Side-chain swaps in a minibinder against a mitochondrial import translocase subunit

The starting design is a 70-residue minibinder that lays two helices against a mitochondrial import inner membrane translocase subunit from Liliopsida. All structures and binding outcomes here are computed, and none has been measured.

Target sequence: MATMDVDNSPELRRLLEQEKEQLMAKQMVSKLTSVCWDKCITSTPGSKFSTGETTCLSNCARRFLDMSMILAKRFQLK

Starting design: SPERRRIEAIVEAAFLIVEVYAERNGGKSPETRELARALIEAAEELVRRGLVSPERVRELKRSLERVLRR

The predicted pose of the binder on its target:
Amino acid sequence: MATMDVDNSPELRRLLEQEKEQLMAKQMVSKLTSVCWDKCITSTPGSKFSTGETTCLSNCARRFLDMSMILAKRFQLK
Amino acid sequence: SPERRRIEAIVEAAFLIVEVYAERNGGKSPETRELARALIEAAEELVRRGLVSPERVRELKRSLERVLRR
């Protein structure tokens, strides 16, 4: 790792792409959680989510992911 | 405490959301595995900071791993 030349190392390039994908994944999880939390959680949950809270969060995630997957496929460039 | 419960609930919501992703996209896909790894890493950092119970995170990881195997 520390001995690799960034510009001429396929291994380092691969690792940097992997780090970018990890960052995008963290941002996606964070965004989905924030949006769905705001829509579905109106007061601090008890020790467990209620059935209504769980259902709302699951439906919100499904709708968001369906929209995101459609957009990603349509604008899949390369 | 109420603050700790809120943080824990947010983590629980995040795990639920990644499980939905896995159900829709396949638990073995690279994208799903990247999301799961990112979430687990974040949850473990919260455990190290004392903000979420280690036991609760272990339970959430087991549940997610079952979904990933499907």
């Amino acid at each position: 790792m520390a001995t690799m030349d960034v510009d001429n190392s396929p291994e380092l390039r691969r690792l940097l792409e992997q780090e970018k994908e990890q960052l995008m994944a963290k941002q996606m999880v964070s965004k989905l959680t924030s949006v769905c939390w705001d829509k579905c959680i109106t007061s601090t949950p008890g020790s467990k989510f209620s059935t209504g809270e769980t259902t709302c969060l699951s439906n919100c995630a499904r709708r968001f992911l369906d929209m995101s997957m459609i957009l990603a496929k349509r604008f899949q460039l390369k | 405490s109420p603050e700790r419960r809120r943080i824990e609930a947010i983590v629980e919501a995040a795990f639920l959301i990644v499980e939905v992703y896995a159900e829709r996209n396949g638990g073995k896909s690279p994208e799903t595995r990247e999301l799961a790894r990112a979430l687990i890493e974040a949850a473990e950092e919260l455990v190290r900071r004392g903000l979420v119970s280690p036991e609760r995170v272990r339970e959430l990881k087991r549940s997610l791993e079952r979904v990933l195997r499907r």

Binder helix 1 runs along a largely nonpolar surface, with A9 and A13 against target W37 and F49, and I17 among target L32, T33, C36 and A61. Near its end, binder R24 forms a salt bridge with target D66. Helix 2 covers the target's helical stretch from E21 to V29.

Modeling E12M suggests poorer binding to the target than the starting design achieves. In helix 1, the glutamate rests against target loop residue F49, whereas the methionine variant cannot be placed reliably. A charged side chain may suit this position better, and E12 stays.

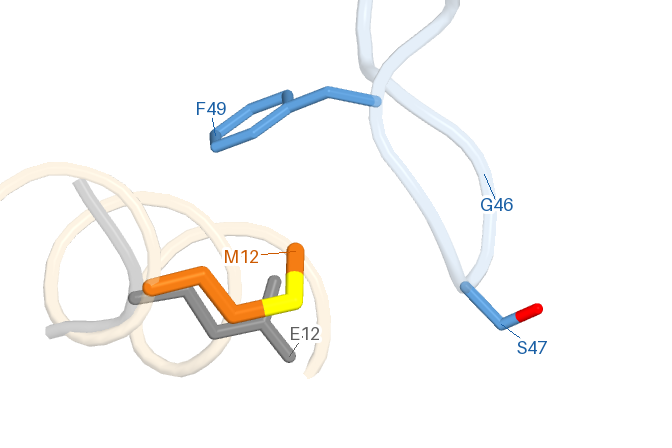
E12M beside target G46, S47 and F49, with the old side chain in gray, the new one in orange and target residues in blue. These views use one predicted model apiece and draw its polar contacts as dashes; the text counts only contacts that most of the models share.

If the binder undergoes L35M, its complex with the target is predicted to form more readily. Both side chains reach from helix 2 to target A25, M28 and V29, while binder R24 stops leaning on target R62. The flexible methionine may fit the same nonpolar patch more comfortably. This variant becomes the running best.

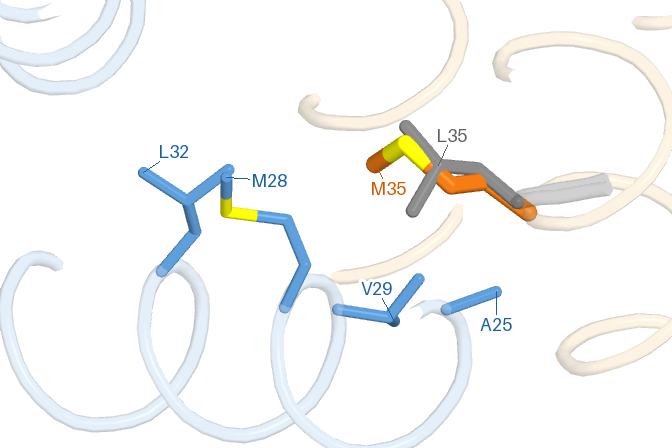
L35M with target A25, M28, V29 and L32.

The Y21V variant is expected to bind more tightly than the running best. Valine keeps the tyrosine's contact with target L65 from helix 1. Elsewhere, binder I17 gains contact with target C36, and binder L39 replaces binder V18 against target V29. Removing the bulky ring plausibly lets neighboring side chains settle closer, and the swap is carried forward alongside L35M.

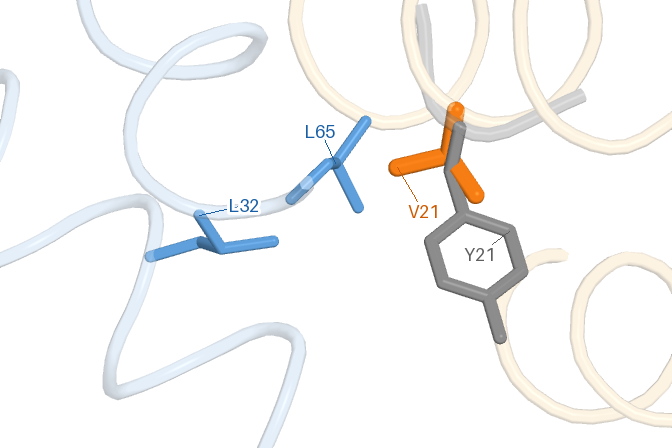
Y21V with target L32 and L65.

Against the running best, A9M is predicted to be far weaker. The helix 1 alanine nestles among target W37, P45 and F49, and with methionine no dependable binding arrangement emerges. There is probably room for little more than a methyl group, so A9 stays.

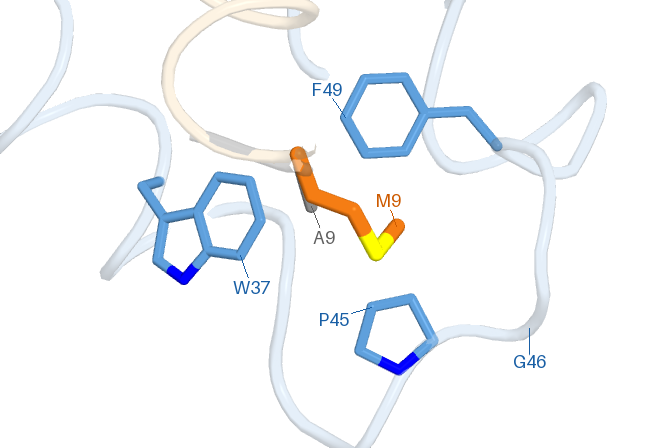
A9M with target W37, P45, G46 and F49.

Modeling L16S suggests poorer binding. Leucine in helix 1 lies against target T54 and L57, but the serine variant sits differently, with S16 only grazing target T33. A short polar group likely cannot replace the leucine's nonpolar surface, and the swap is dropped.

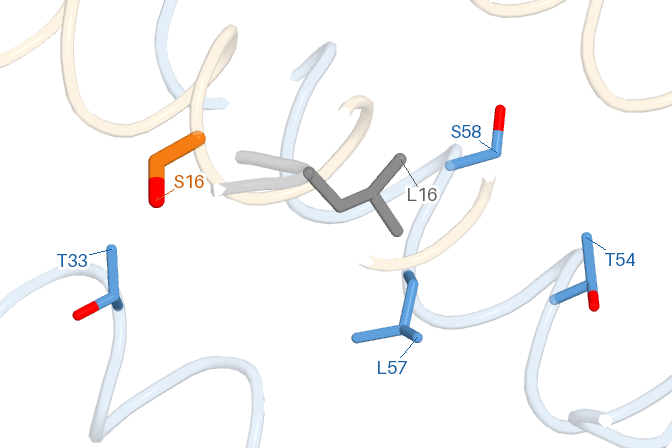
L16S with target T33, T54, L57 and S58.

With R24N, the complex is expected to form much less readily. Arginine near the end of helix 1 touches target L65 and pairs with target D66, while asparagine meets target F49 in a different binding arrangement. Losing both reach and positive charge may remove an anchor, and R24 is retained.

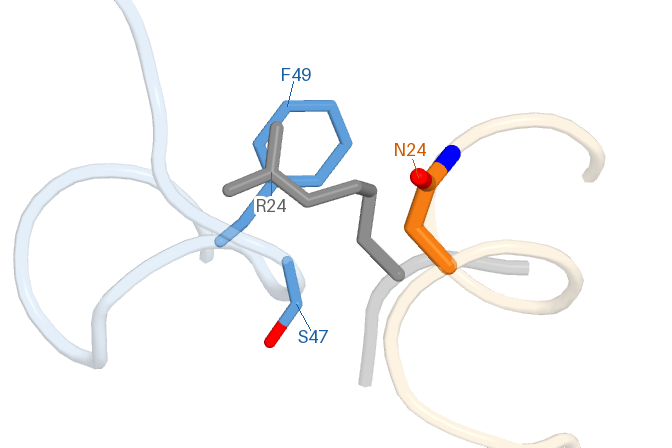
R24N with target S47 and F49, the old binder superimposed on the new pose.

The A38H variant is predicted to bind far less tightly than the running best. Alanine in helix 2 fits against target A25 and K26, and histidine keeps only the latter contact. The binder shifts, separating its L39 from target V29 and its E34 from the like-charged target E21. The ring probably wedges the helices apart, outweighing any relief of repulsion, so A38 stays.

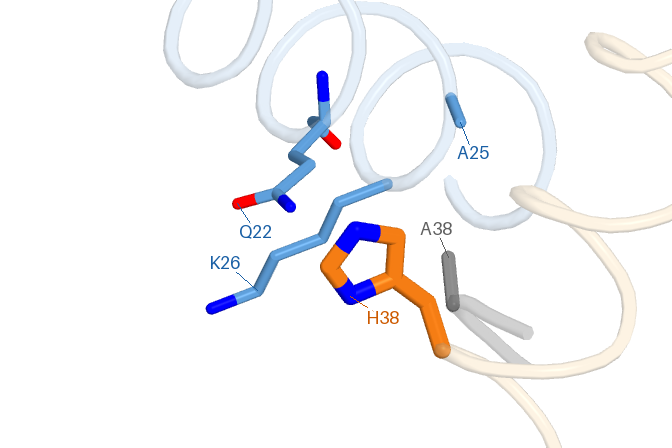
A38H with target Q22, A25 and K26.

Relative to the running best, E12L gives much weaker computed binding. The glutamate's contact with target F49 gives way to a leucine contact with target V29 as the binder relocates. Both methionine and leucine fare worse at this helix 1 position, suggesting that its charge or polarity helps set the binder's placement. E12 is kept.

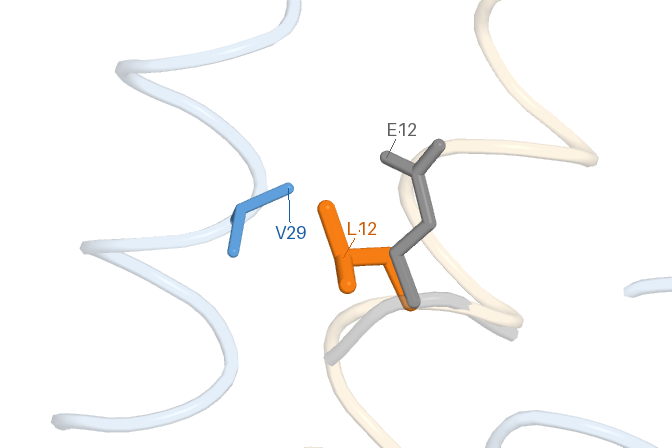
E12L with target V29, the old binder superimposed on the new pose.

Calculations on L39M suggest poorer binding. Leucine in helix 2 touches target V29, whereas methionine lies against target A61 and L65 in a rearranged complex. The branched side chain may fit better, though the contacts do not explain why so mild a swap moves the binder. L39 stays.

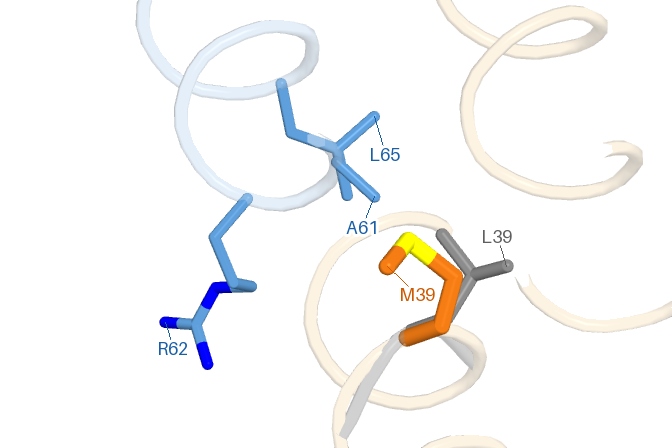
L39M with target A61, R62 and L65, the old binder superimposed on the new pose.

If the binder takes on A13G, the complex is predicted to form far less readily. Alanine contacts target W37 and F49, and the glycine variant has no well-defined placement. Glycine removes the contacting methyl group and may also loosen helix 1, so the swap is discarded.

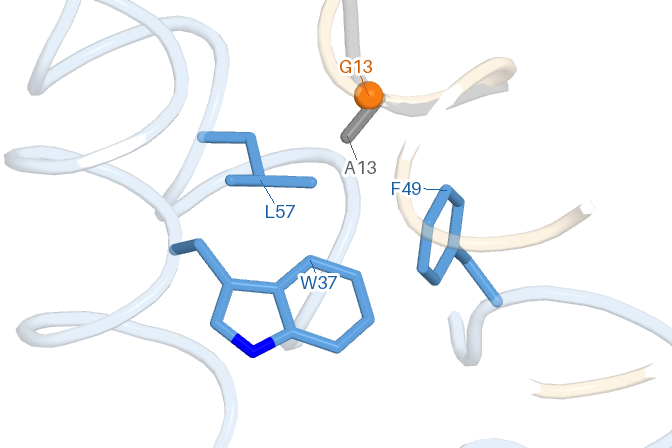
A13G with target W37, F49 and L57, the variant superimposed on the earlier design's pose.

The I17Y variant is expected to bind much less tightly than the running best. Isoleucine projects from helix 1 among target L32, T33, C36 and A61, but with tyrosine the binder's position becomes uncertain. This mostly nonpolar pocket probably cannot accommodate a large ring bearing a hydroxyl, and I17 remains.

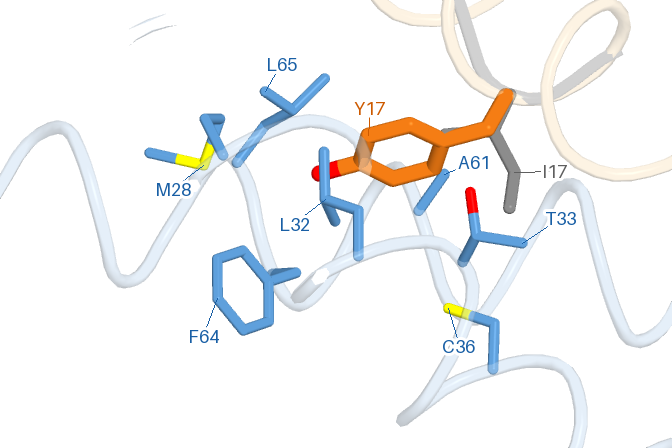
I17Y with target M28, L32, T33, C36, A61, F64 and L65, the variant superimposed on the earlier design's pose.

Compared with the running best, E34L is predicted to be stronger. The helix 2 glutamate sits near the likewise negative target E21. Leucine only brushes target E21, Q22 and A25, and binder M35 loses contact with target A25, so the gain more likely reflects relief of repulsion than new packing. The running best is now L35M+Y21V+E34L.

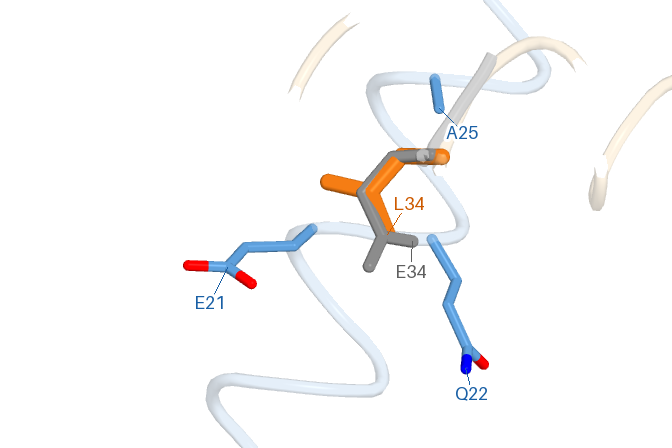
E34L with target E21, Q22 and A25.

Modeling M35A points to poorer binding. Methionine in helix 2 presses against target M28 and V29, which alanine scarcely reaches. New contacts from binder L34 to target E21 and Q22 apparently do not compensate. Together with the leucine comparison, this suggests that the patch rewards a long, flexible nonpolar side chain, and M35 is kept.

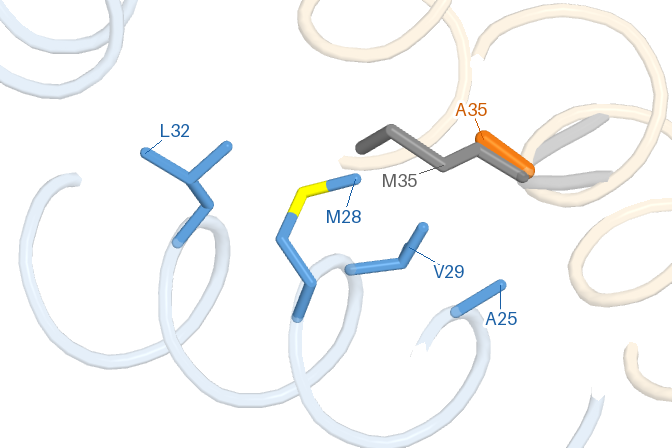
M35A with target A25, M28, V29 and L32.

With I10R, the complex is expected to form about as readily as before. Either helix 1 side chain lies against target W37, and the variant adds a contact between binder R6 and that ring. Arginine may substitute for isoleucine through its aliphatic stem, but the swap offers no clear advantage and is not adopted.

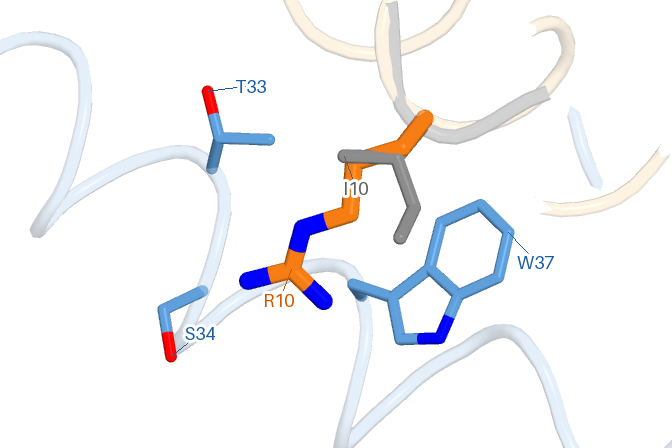
I10R with target T33, S34 and W37.

In the model, the A14E variant may well bind as tightly as the running best. Glutamate keeps the helix 1 alanine's contact with target T33 and also reaches target V29, while binder E12 loses touch with target F49. These changes may offset each other, and A14 stays.

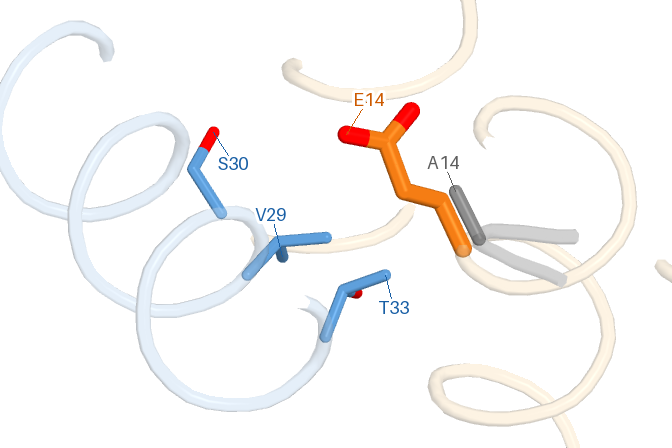
A14E with target V29, S30 and T33.

Against the running best, R37K is predicted to be roughly equivalent. Arginine and lysine each just skim target Q22 from helix 2, consistent with a peripheral position where the charge is conserved. Binder R5 gains a hydrogen bond to the backbone of target P45, and binder M35 regains target A25, without evident benefit. The swap is not carried forward.

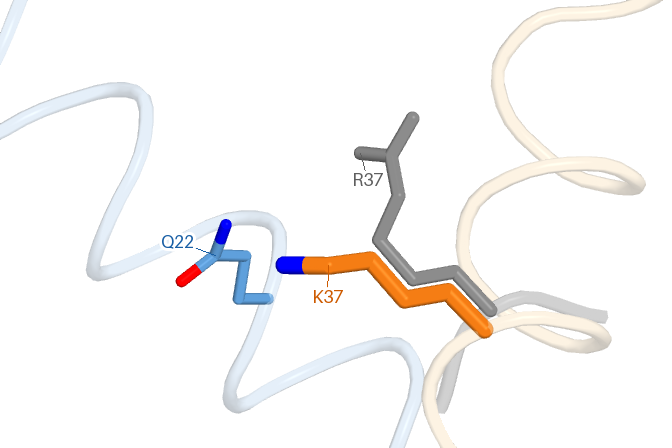
R37K with target Q22.

The best design overall is Y21V+E34L+L35M, which has a confidently modeled interface and is predicted to bind far better than the starting design.

Final design: SPERRRIEAIVEAAFLIVEVVAERNGGKSPETRLMARALIEAAEELVRRGLVSPERVRELKRSLERVLRR

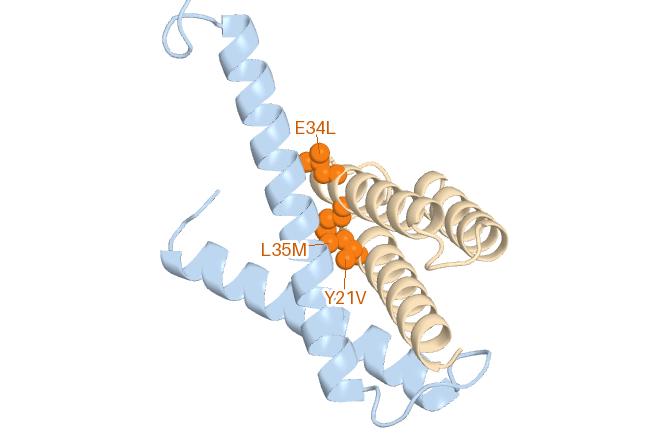
The whole final complex, with the target in pale blue, the binder in pale orange and the side chains of Y21V+E34L+L35M as orange spheres.

Against this target, the predictions favor a closely fitted nonpolar interface. Alanine suits binder positions 9 and 13, facing target W37 and F49, and position 38, facing target A25 and K26. Larger aliphatic side chains carry the neighboring contacts: binder L16 against target T54, L57 and S58, binder I17 in the pocket around target L32 and C36, and binder L39 against target V29. Compact valine is preferred to tyrosine at binder position 21, and methionine to leucine or alanine at 35.

Among charged positions, the predictions favor keeping binder E12, pairing binder R24 with target D66, and placing an uncharged leucine at binder position 34, near target E21. Binder positions 10, 14 and 37 each tolerate the one alternative tried. The predictions argue against added bulk at binder positions 9, 17 and 38, nonpolar replacements at 12, glycine at 13, short polar residues at 16 and 24, and methionine at 39.